# Interface mutations in a minibinder against erythropoietin

Target, erythropoietin from Neopterygii: MSQKIVRGLFALLLIVLEWTQPCLPSPLRPICDLRVLNHFIKEARDAETAMRSCLEGCSLSESVTVPQTRVDFEIWERKTAEVQAQEVQSGLWLLHQALSLLQSSVTNTALQSHLDNSLRNLLSTNAVLRSLNFQEYVPTDGGPAGEDTWRVSTATELLQVYVNFLRGKVHLLLSGAQACQQDVS

Starting minibinder, 65 residues: MTLSEKSEFQKAAHEKLLENGYKIDESEVVVAFKEFMVKNAGIPEDKWTVEGLYQQVLQYMKENA

In silico complex, binder last:
């Protein structure tokens, strides 16, 4: 009697845990709303602003590799959407690695909160890209290399790259996807 | 318009913005141009003006301030 009740409660708790996990196993409907990206951009700028104001406990422990953020229109448009998506996904991976390193070296508690939020927003952005059926990006050892990356040595530079990457290449990729386009009437 | 012509169109608007003292990078002009193309899809491309794109970039900056 009591063992059956405990097992039933445990099974109910497992079912509740699966339902209360935030949308991770949700249907593959695109949740691509450019207003969400605009919120992520604003939050990234808030993190940059907070970092510029920081006097102590906010340094990057070593230089990090970051994606190129500059966009030339003709070069970008000649790429297929799949190539653009791979470029964006590799950049998001680099920024996640760099922001994770920064988070581990920052002791300022307000900045840790900003970095936590930025890391969650990066994961959400990557999840949107996966929902658009692009080929999964698989990092090679050490991540992407070559002309599309460079290095920064300060936390402020890293956050500026993060802001600019979201405003540029991420925005351009998502705004070009039909599922992400909003009605304009 | 060709991709090269659209690129030069954007560079002309960007240069004009820089000359008027705005701080805006090339990627933001490209983003604004994508919106400009959507909004002006009913207008032949040979009727698009640098002033029109300039104003679209200003509107983009206001919306993202």
């Amino acid at each position: 009697m009591s063992q059956k009740i405990v097992r039933g409660l445990f099974a109910l708790l497992l079912i509740v845990l699966e339902w209360t996990q935030p949308c991770l196993p949700s249907p593959l409907r695109p949740i691509c709303d450019l207003r969400v990206l605009n919120h992520f951009i604003k939050e990234a700028r808030d993190a940059e602003t907070a970092m510029r104001s920081c006097l102590e406990g906010c340094s990057l422990s070593e230089s990090v590799t970051v994606p190129q953020t500059r966009v030339d229109f003709e070069i970008w448009e000649r790429k297929t959407a799949e190539v653009q998506a791979q470029e964006v996904q590799s950049g998001l991976w680099l920024l996640h690695q760099a922001l994770s390193l920064l988070q581990s070296s920052v002791t300022n508690t307000a900045l840790q909160s900003h970095l936590d939020n930025s890391l969650r927003n990066l994961l959400s952005t990557n999840a949107v890209l996966r929902s658009l059926n692009f080929q999964e990006y698989v990092p090679t050892d050490g991540g992407p290399a070559g002309e599309d990356t460079w290095r920064v040595s300060t936390a402020t530079e890293l956050l500026q790259v993060y802001v600019n990457f979201l405003r540029g290449k991420v925005h351009l990729l998502l705004s070009g996807a039909q599922a992400c386009q909003q009605d304009v009437s | 318009m060709t991709l090269s012509e659209k690129s030069e169109f954007q560079k002309a608007a960007h240069e004009k913005l820089l000359e008027n003292g705005y701080k805006i990078d090339e990627s933001e002009v490209v983003v604004a141009f994508k919106e400009f193309m959507v909004k002006n899809a009913g207008i032949p491309e040979d009727k698009w003006t640098v002033e029109g794109l300039y104003q679209q970039v200003l509107q983009y900056m206001k919306e993202n301030a």

In the starting model, binder helix 1 lies against target F73, E74, E77 and R78. Helix 2 also meets F73, covers target V71, G168, H171 and L172, and forms salt bridges with target R70, E77 and R167.

All structures and binding effects here are computed, and none comes from experiment. Each design is made from the best design so far, called the template, and compared with it. Mutations always refer to the binder.

## 1. K6->F

Binder K6, in helix 1, rests against target F73. With phenylalanine here, predicted affinity is much lower. The model finds no reliable binding mode, but a rigid ring may not fit where the flexible lysine does.

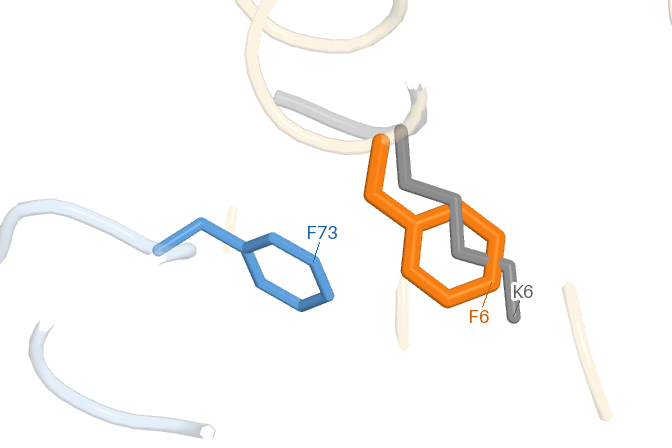
K6->F overlaid on the template pose beside target F73, with the old side chain gray, the new one orange and the target residue blue. The close-ups each come from a single predicted structure, whose polar contacts are dashed; the discussion ignores those that don't recur across predictions.

## 2. E26->W/N64->Y

In helix 2, E26 forms a salt bridge with target R70, while N64 in helix 3 grazes target N38. The design underperforms badly in silico and cannot be placed with confidence. Tryptophan removes a charge pair and may crowd the site, although the two mutations' effects cannot be separated.

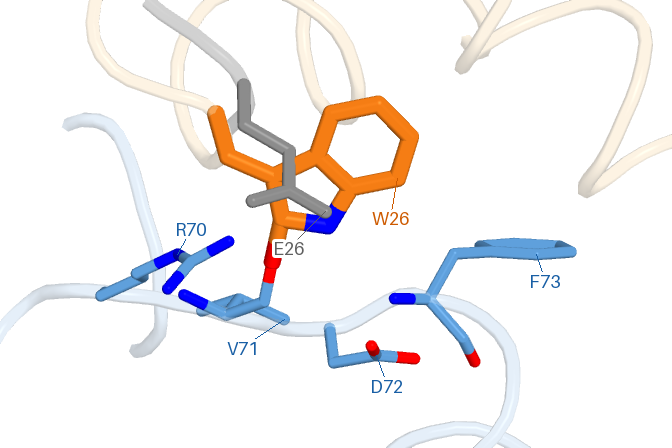
E26->W with target R70, V71, D72 and F73.

## 3. L3->Y/S7->Y

Both positions lie in helix 1, where L3 nestles among target F73, E74, E77 and R78, and S7 touches target F73. Predicted affinity falls far below the template's. The new contacts are uncertain, but two large rings plausibly overfill this helix face.

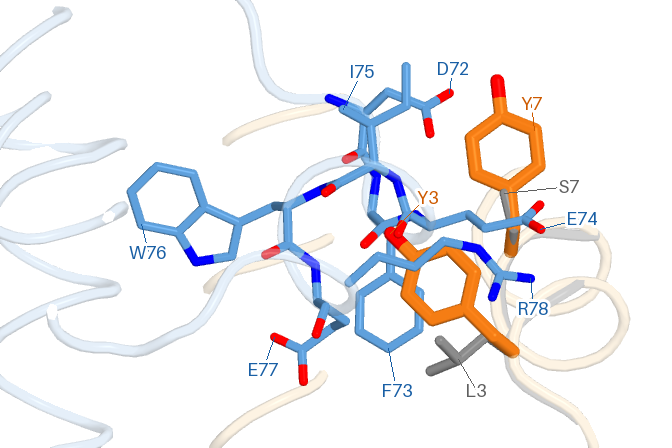
L3->Y/S7->Y on the template pose, with target residues D72 through R78.

## 4. L3->A/K11->R

This design shortens L3, which contacts target F73, E74, E77 and R78, and replaces K11, a helix 1 residue just within reach of target D72. The pair gives much lower predicted affinity and no dependable complex. Lost leucine packing is a possible cause, though this design alone cannot show which mutation is responsible.

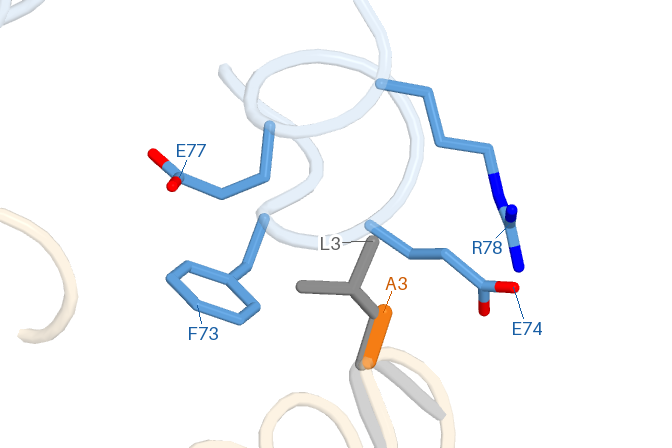
L3->A on the template pose, with target F73, E74, E77 and R78.

## 5. L3->Y

Here the only change is to the leucine lying against target F73, E74, E77 and R78. The design underperforms the template by a wide margin in silico, and its placement is unresolved. Tyrosine at position 3 is therefore damaging even without S7->Y, perhaps because its long, flat ring fits poorly where a branched side chain sits.

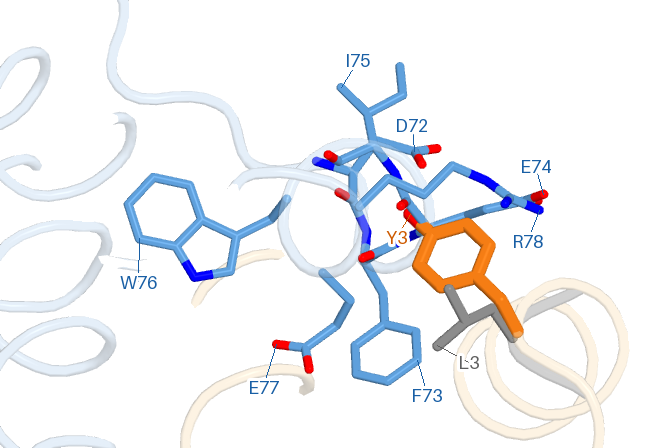
L3->Y on the template pose, with target residues D72 through R78.

## 6. L3->Y/D25->A

The same replacement of L3, beside target F73 and its neighbours, is combined with a mutation of loop residue D25, which lightly touches target N164 and R167. Predicted affinity is again much lower, with no trustworthy pose. Because L3->Y alone causes a large drop, little can be inferred about D25.

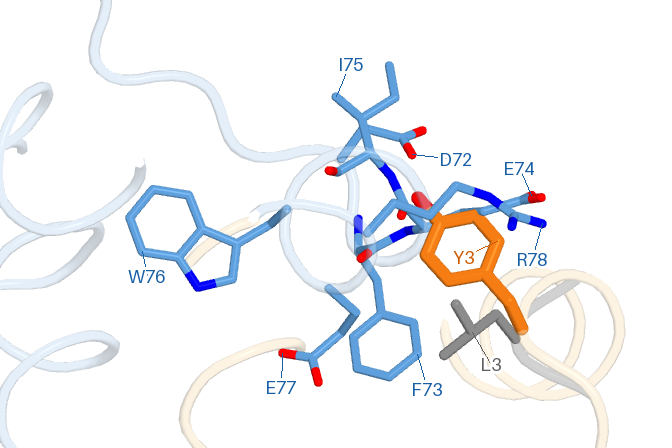
L3->Y from this pair on the template pose, with target residues D72 through R78.

## 7. L3->Q

Glutamine puts a polar group of similar size where L3 meets target F73, E74, E77 and R78. In silico, it strongly underperforms leucine, and no clear interface emerges. Together with the tyrosine and alanine designs, this suggests that position 3 needs both moderate size and hydrophobicity.

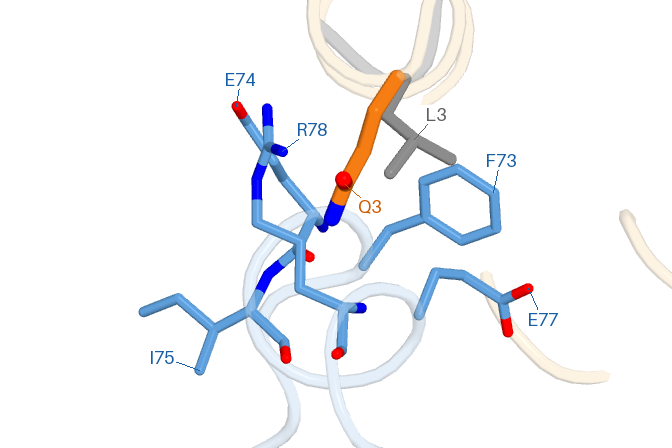
L3->Q on the template pose, with target F73, E74, I75, E77 and R78.

## 8. E28->D/V30->I

In helix 2, E28 lies along target R167 and pairs with its charge, while V30 contacts target F73 and L172. Predicted affinity is lower, and the binding geometry is uncertain. Aspartate may be too short for the salt bridge, or isoleucine too large for the valine's space; neither is tested alone.

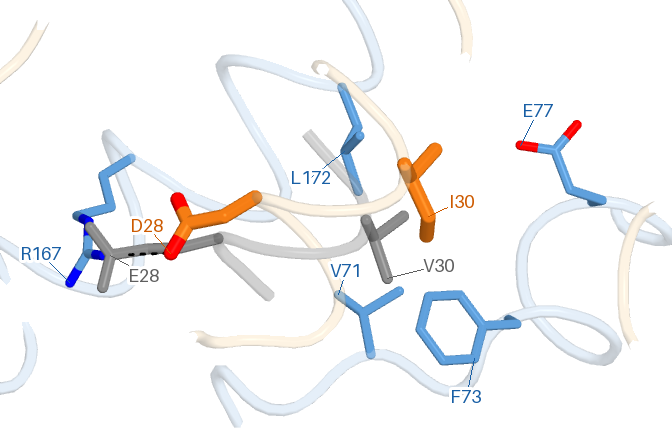
E28->D/V30->I with target V71, F73, E77, R167 and L172.

## 9. E28->F

An aromatic ring replaces the glutamate that bridges to target R167. The result is a steep drop in predicted affinity, without a credible pose. Both designs that alter E28 are consistent with a need for negative charge at glutamate's reach.

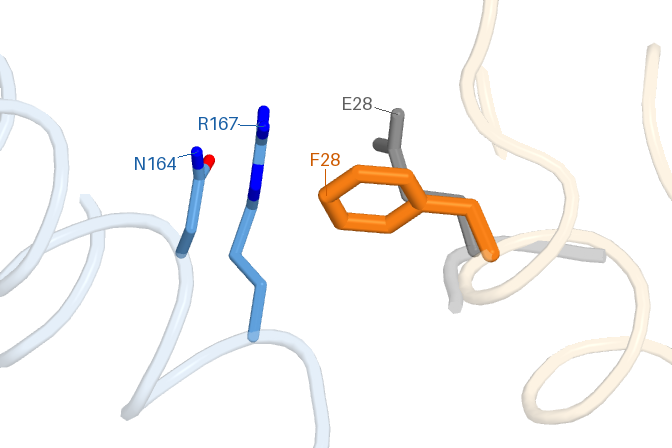
E28->F on the template pose, with target N164 and R167.

## 10. K6->M

Methionine offers a flexible, uncharged chain where K6 leans on target F73. This design heavily underperforms in silico, and its contacts cannot be assigned. Since both nonpolar replacements fare poorly, lysine's charge or polarity may matter, although its contact with target F73 does not explain why.

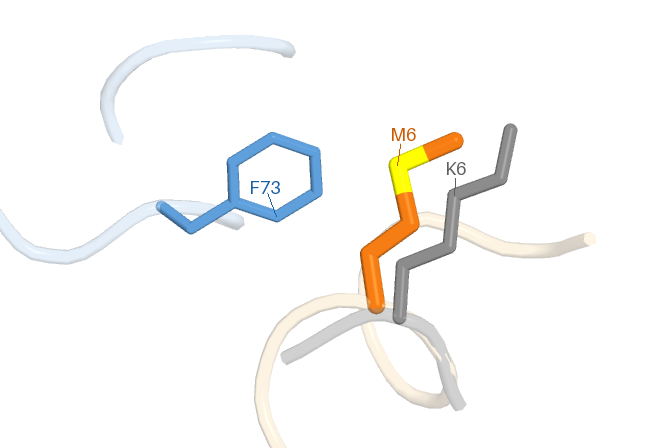
K6->M on the template pose, with target F73.

## 11. K11->R

K11, in marginal contact with target D72, is now mutated alone. Predicted affinity is higher, and this design becomes the template. R11 forms a salt bridge with target D72, probably helped by arginine's reach and broad charged group. Elsewhere, binder M37 gains contact with target F73, and binder E26 loses its bridge to target R70. The result also points to L3->A as the liability in design 4.

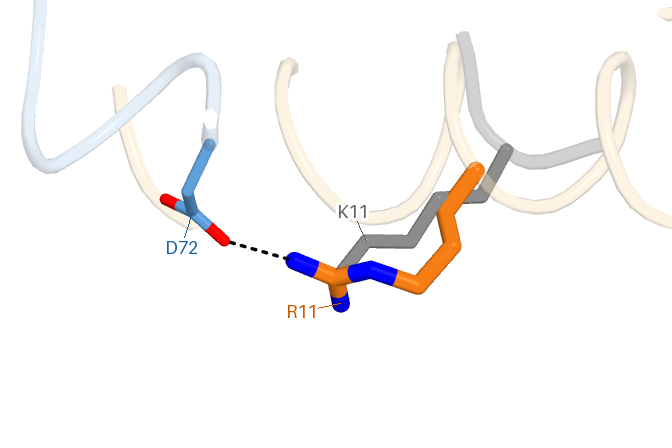
K11->R with target D72.

## 12. V31->Y

V31, in helix 2, sits against target H171 and L172. Relative to the new template, tyrosine gives far lower predicted affinity. The model does not settle on a complex, possibly because the ring holds helix 2 away from the target.

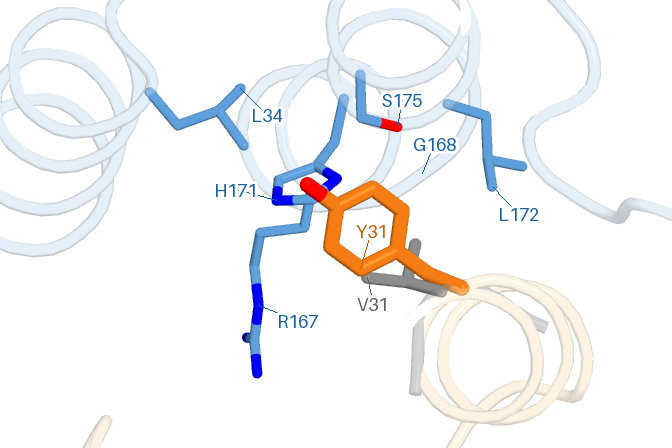
V31->Y on the template pose, with target residues including G168, H171 and L172.

## 13. E26->S

In the template, E26 no longer pairs with target R70 and lies near the like charge of target D72. The serine design greatly outperforms it in silico and is carried forward. S26 hydrogen-bonds to the backbone of target V71. Nearby, binder D25 gains packing and a hydrogen bond with target T69, and binder S27 settles against target G168. A small polar residue likely relieves repulsion and permits a close fit, which the tryptophan of design 2 might obstruct.

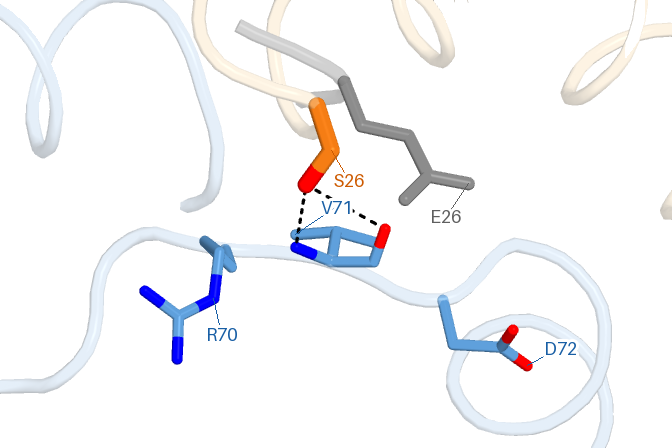
E26->S with target R70, V71 and D72.

## 14. S4->K

S4, in helix 1, only brushes target E74. Predicted affinity is essentially unchanged, so the template keeps serine. K4 makes the same glancing contact and no salt bridge, suggesting that a nearby opposite charge is not enough without suitable geometry.

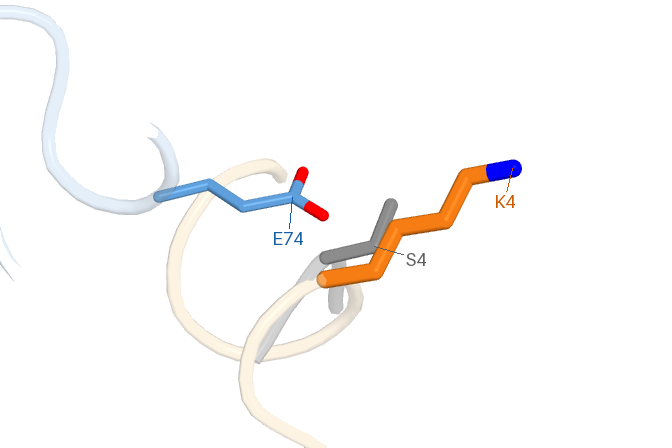
S4->K with target E74.

## 15. Q10->I/S27->G

Q10 in helix 1 contacts target F73, and S27 in helix 2 contacts target V71 and G168. Together the mutations raise predicted affinity, and both enter the template. I10 stays against target F73, whereas G27 only skims target T69, V71, G168 and L172. Binder S7 gains a hydrogen bond to target D72 and binder D25 meets target N164, while binder S7 and M37 lose their packing with target F73. Isoleucine may suit the aromatic ring better, and glycine may let helix 2 reseat, but neither can be credited alone.

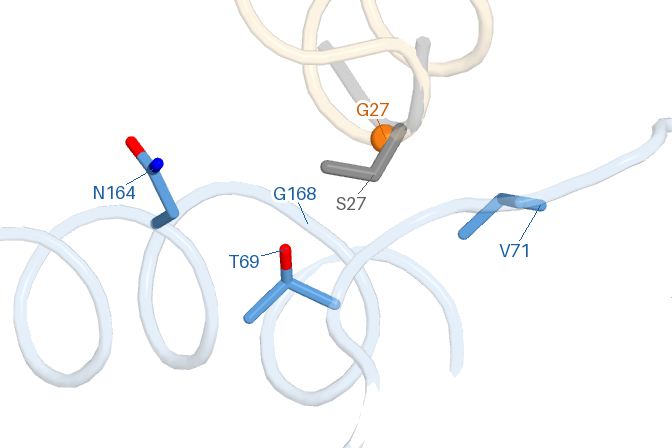
S27->G with target T69, V71, N164 and G168.

## 16. V31->N

Asparagine introduces an amide where V31 meets target H171 and L172. The design underperforms sharply in silico and lacks a reliable pose, so valine stays. Burying a polar group is probably costly here; with the tyrosine result, this suggests a need for a small nonpolar side chain.

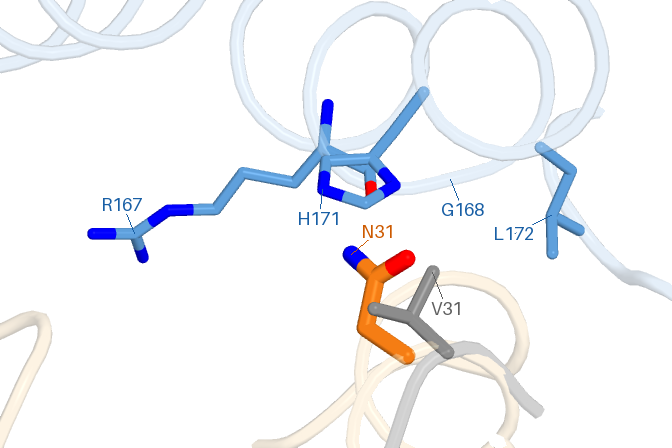
V31->N on the template pose, with target R167, G168, H171 and L172.

## Final design and target preferences

Design 15 is the best overall. It carries Q10->I/K11->R/E26->S/S27->G, has a confidently modelled interface and far outperforms the starting design in silico.

Final sequence: MTLSEKSEFIRAAHEKLLENGYKIDSGEVVVAFKEFMVKNAGIPEDKWTVEGLYQQVLQYMKENA

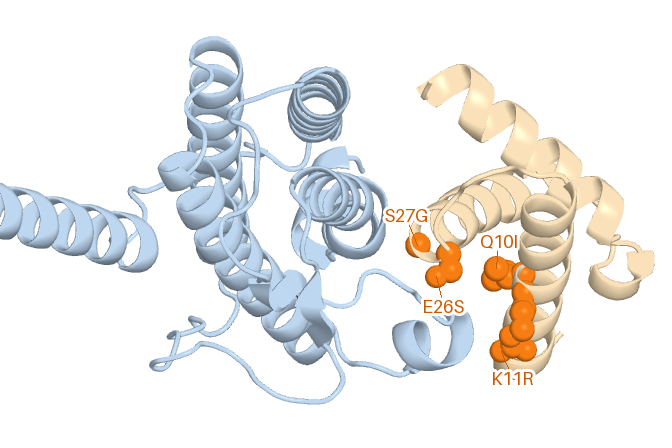
The final complex, with the target pale blue, the binder pale orange and side chains that differ from the start as orange spheres.

The predictions favor a binder that surrounds target F73, here with L3, K6, I10, V30 and F33, and covers target L172 with V30, V31 and K34. Among the residues tried, they prefer a medium aliphatic side chain at position 3, lysine at 6 and a small hydrophobic one at 31.

Around this core, the favored design pairs binder R11 with target D72, binder E28 with target R167 and binder K34 with target E77, though K34, like F33, is never varied. Binder S7, D25 and S26 add hydrogen bonds to target D72, T69 and the V71 backbone, respectively. A small, neutral, polar residue is preferred at position 26, while I10 and G27 are supported only as a pair.

The predictions disfavor aromatic replacements at binder positions 3, 6, 28 and 31, amides at 3 and 31, and negative charge close to target D72.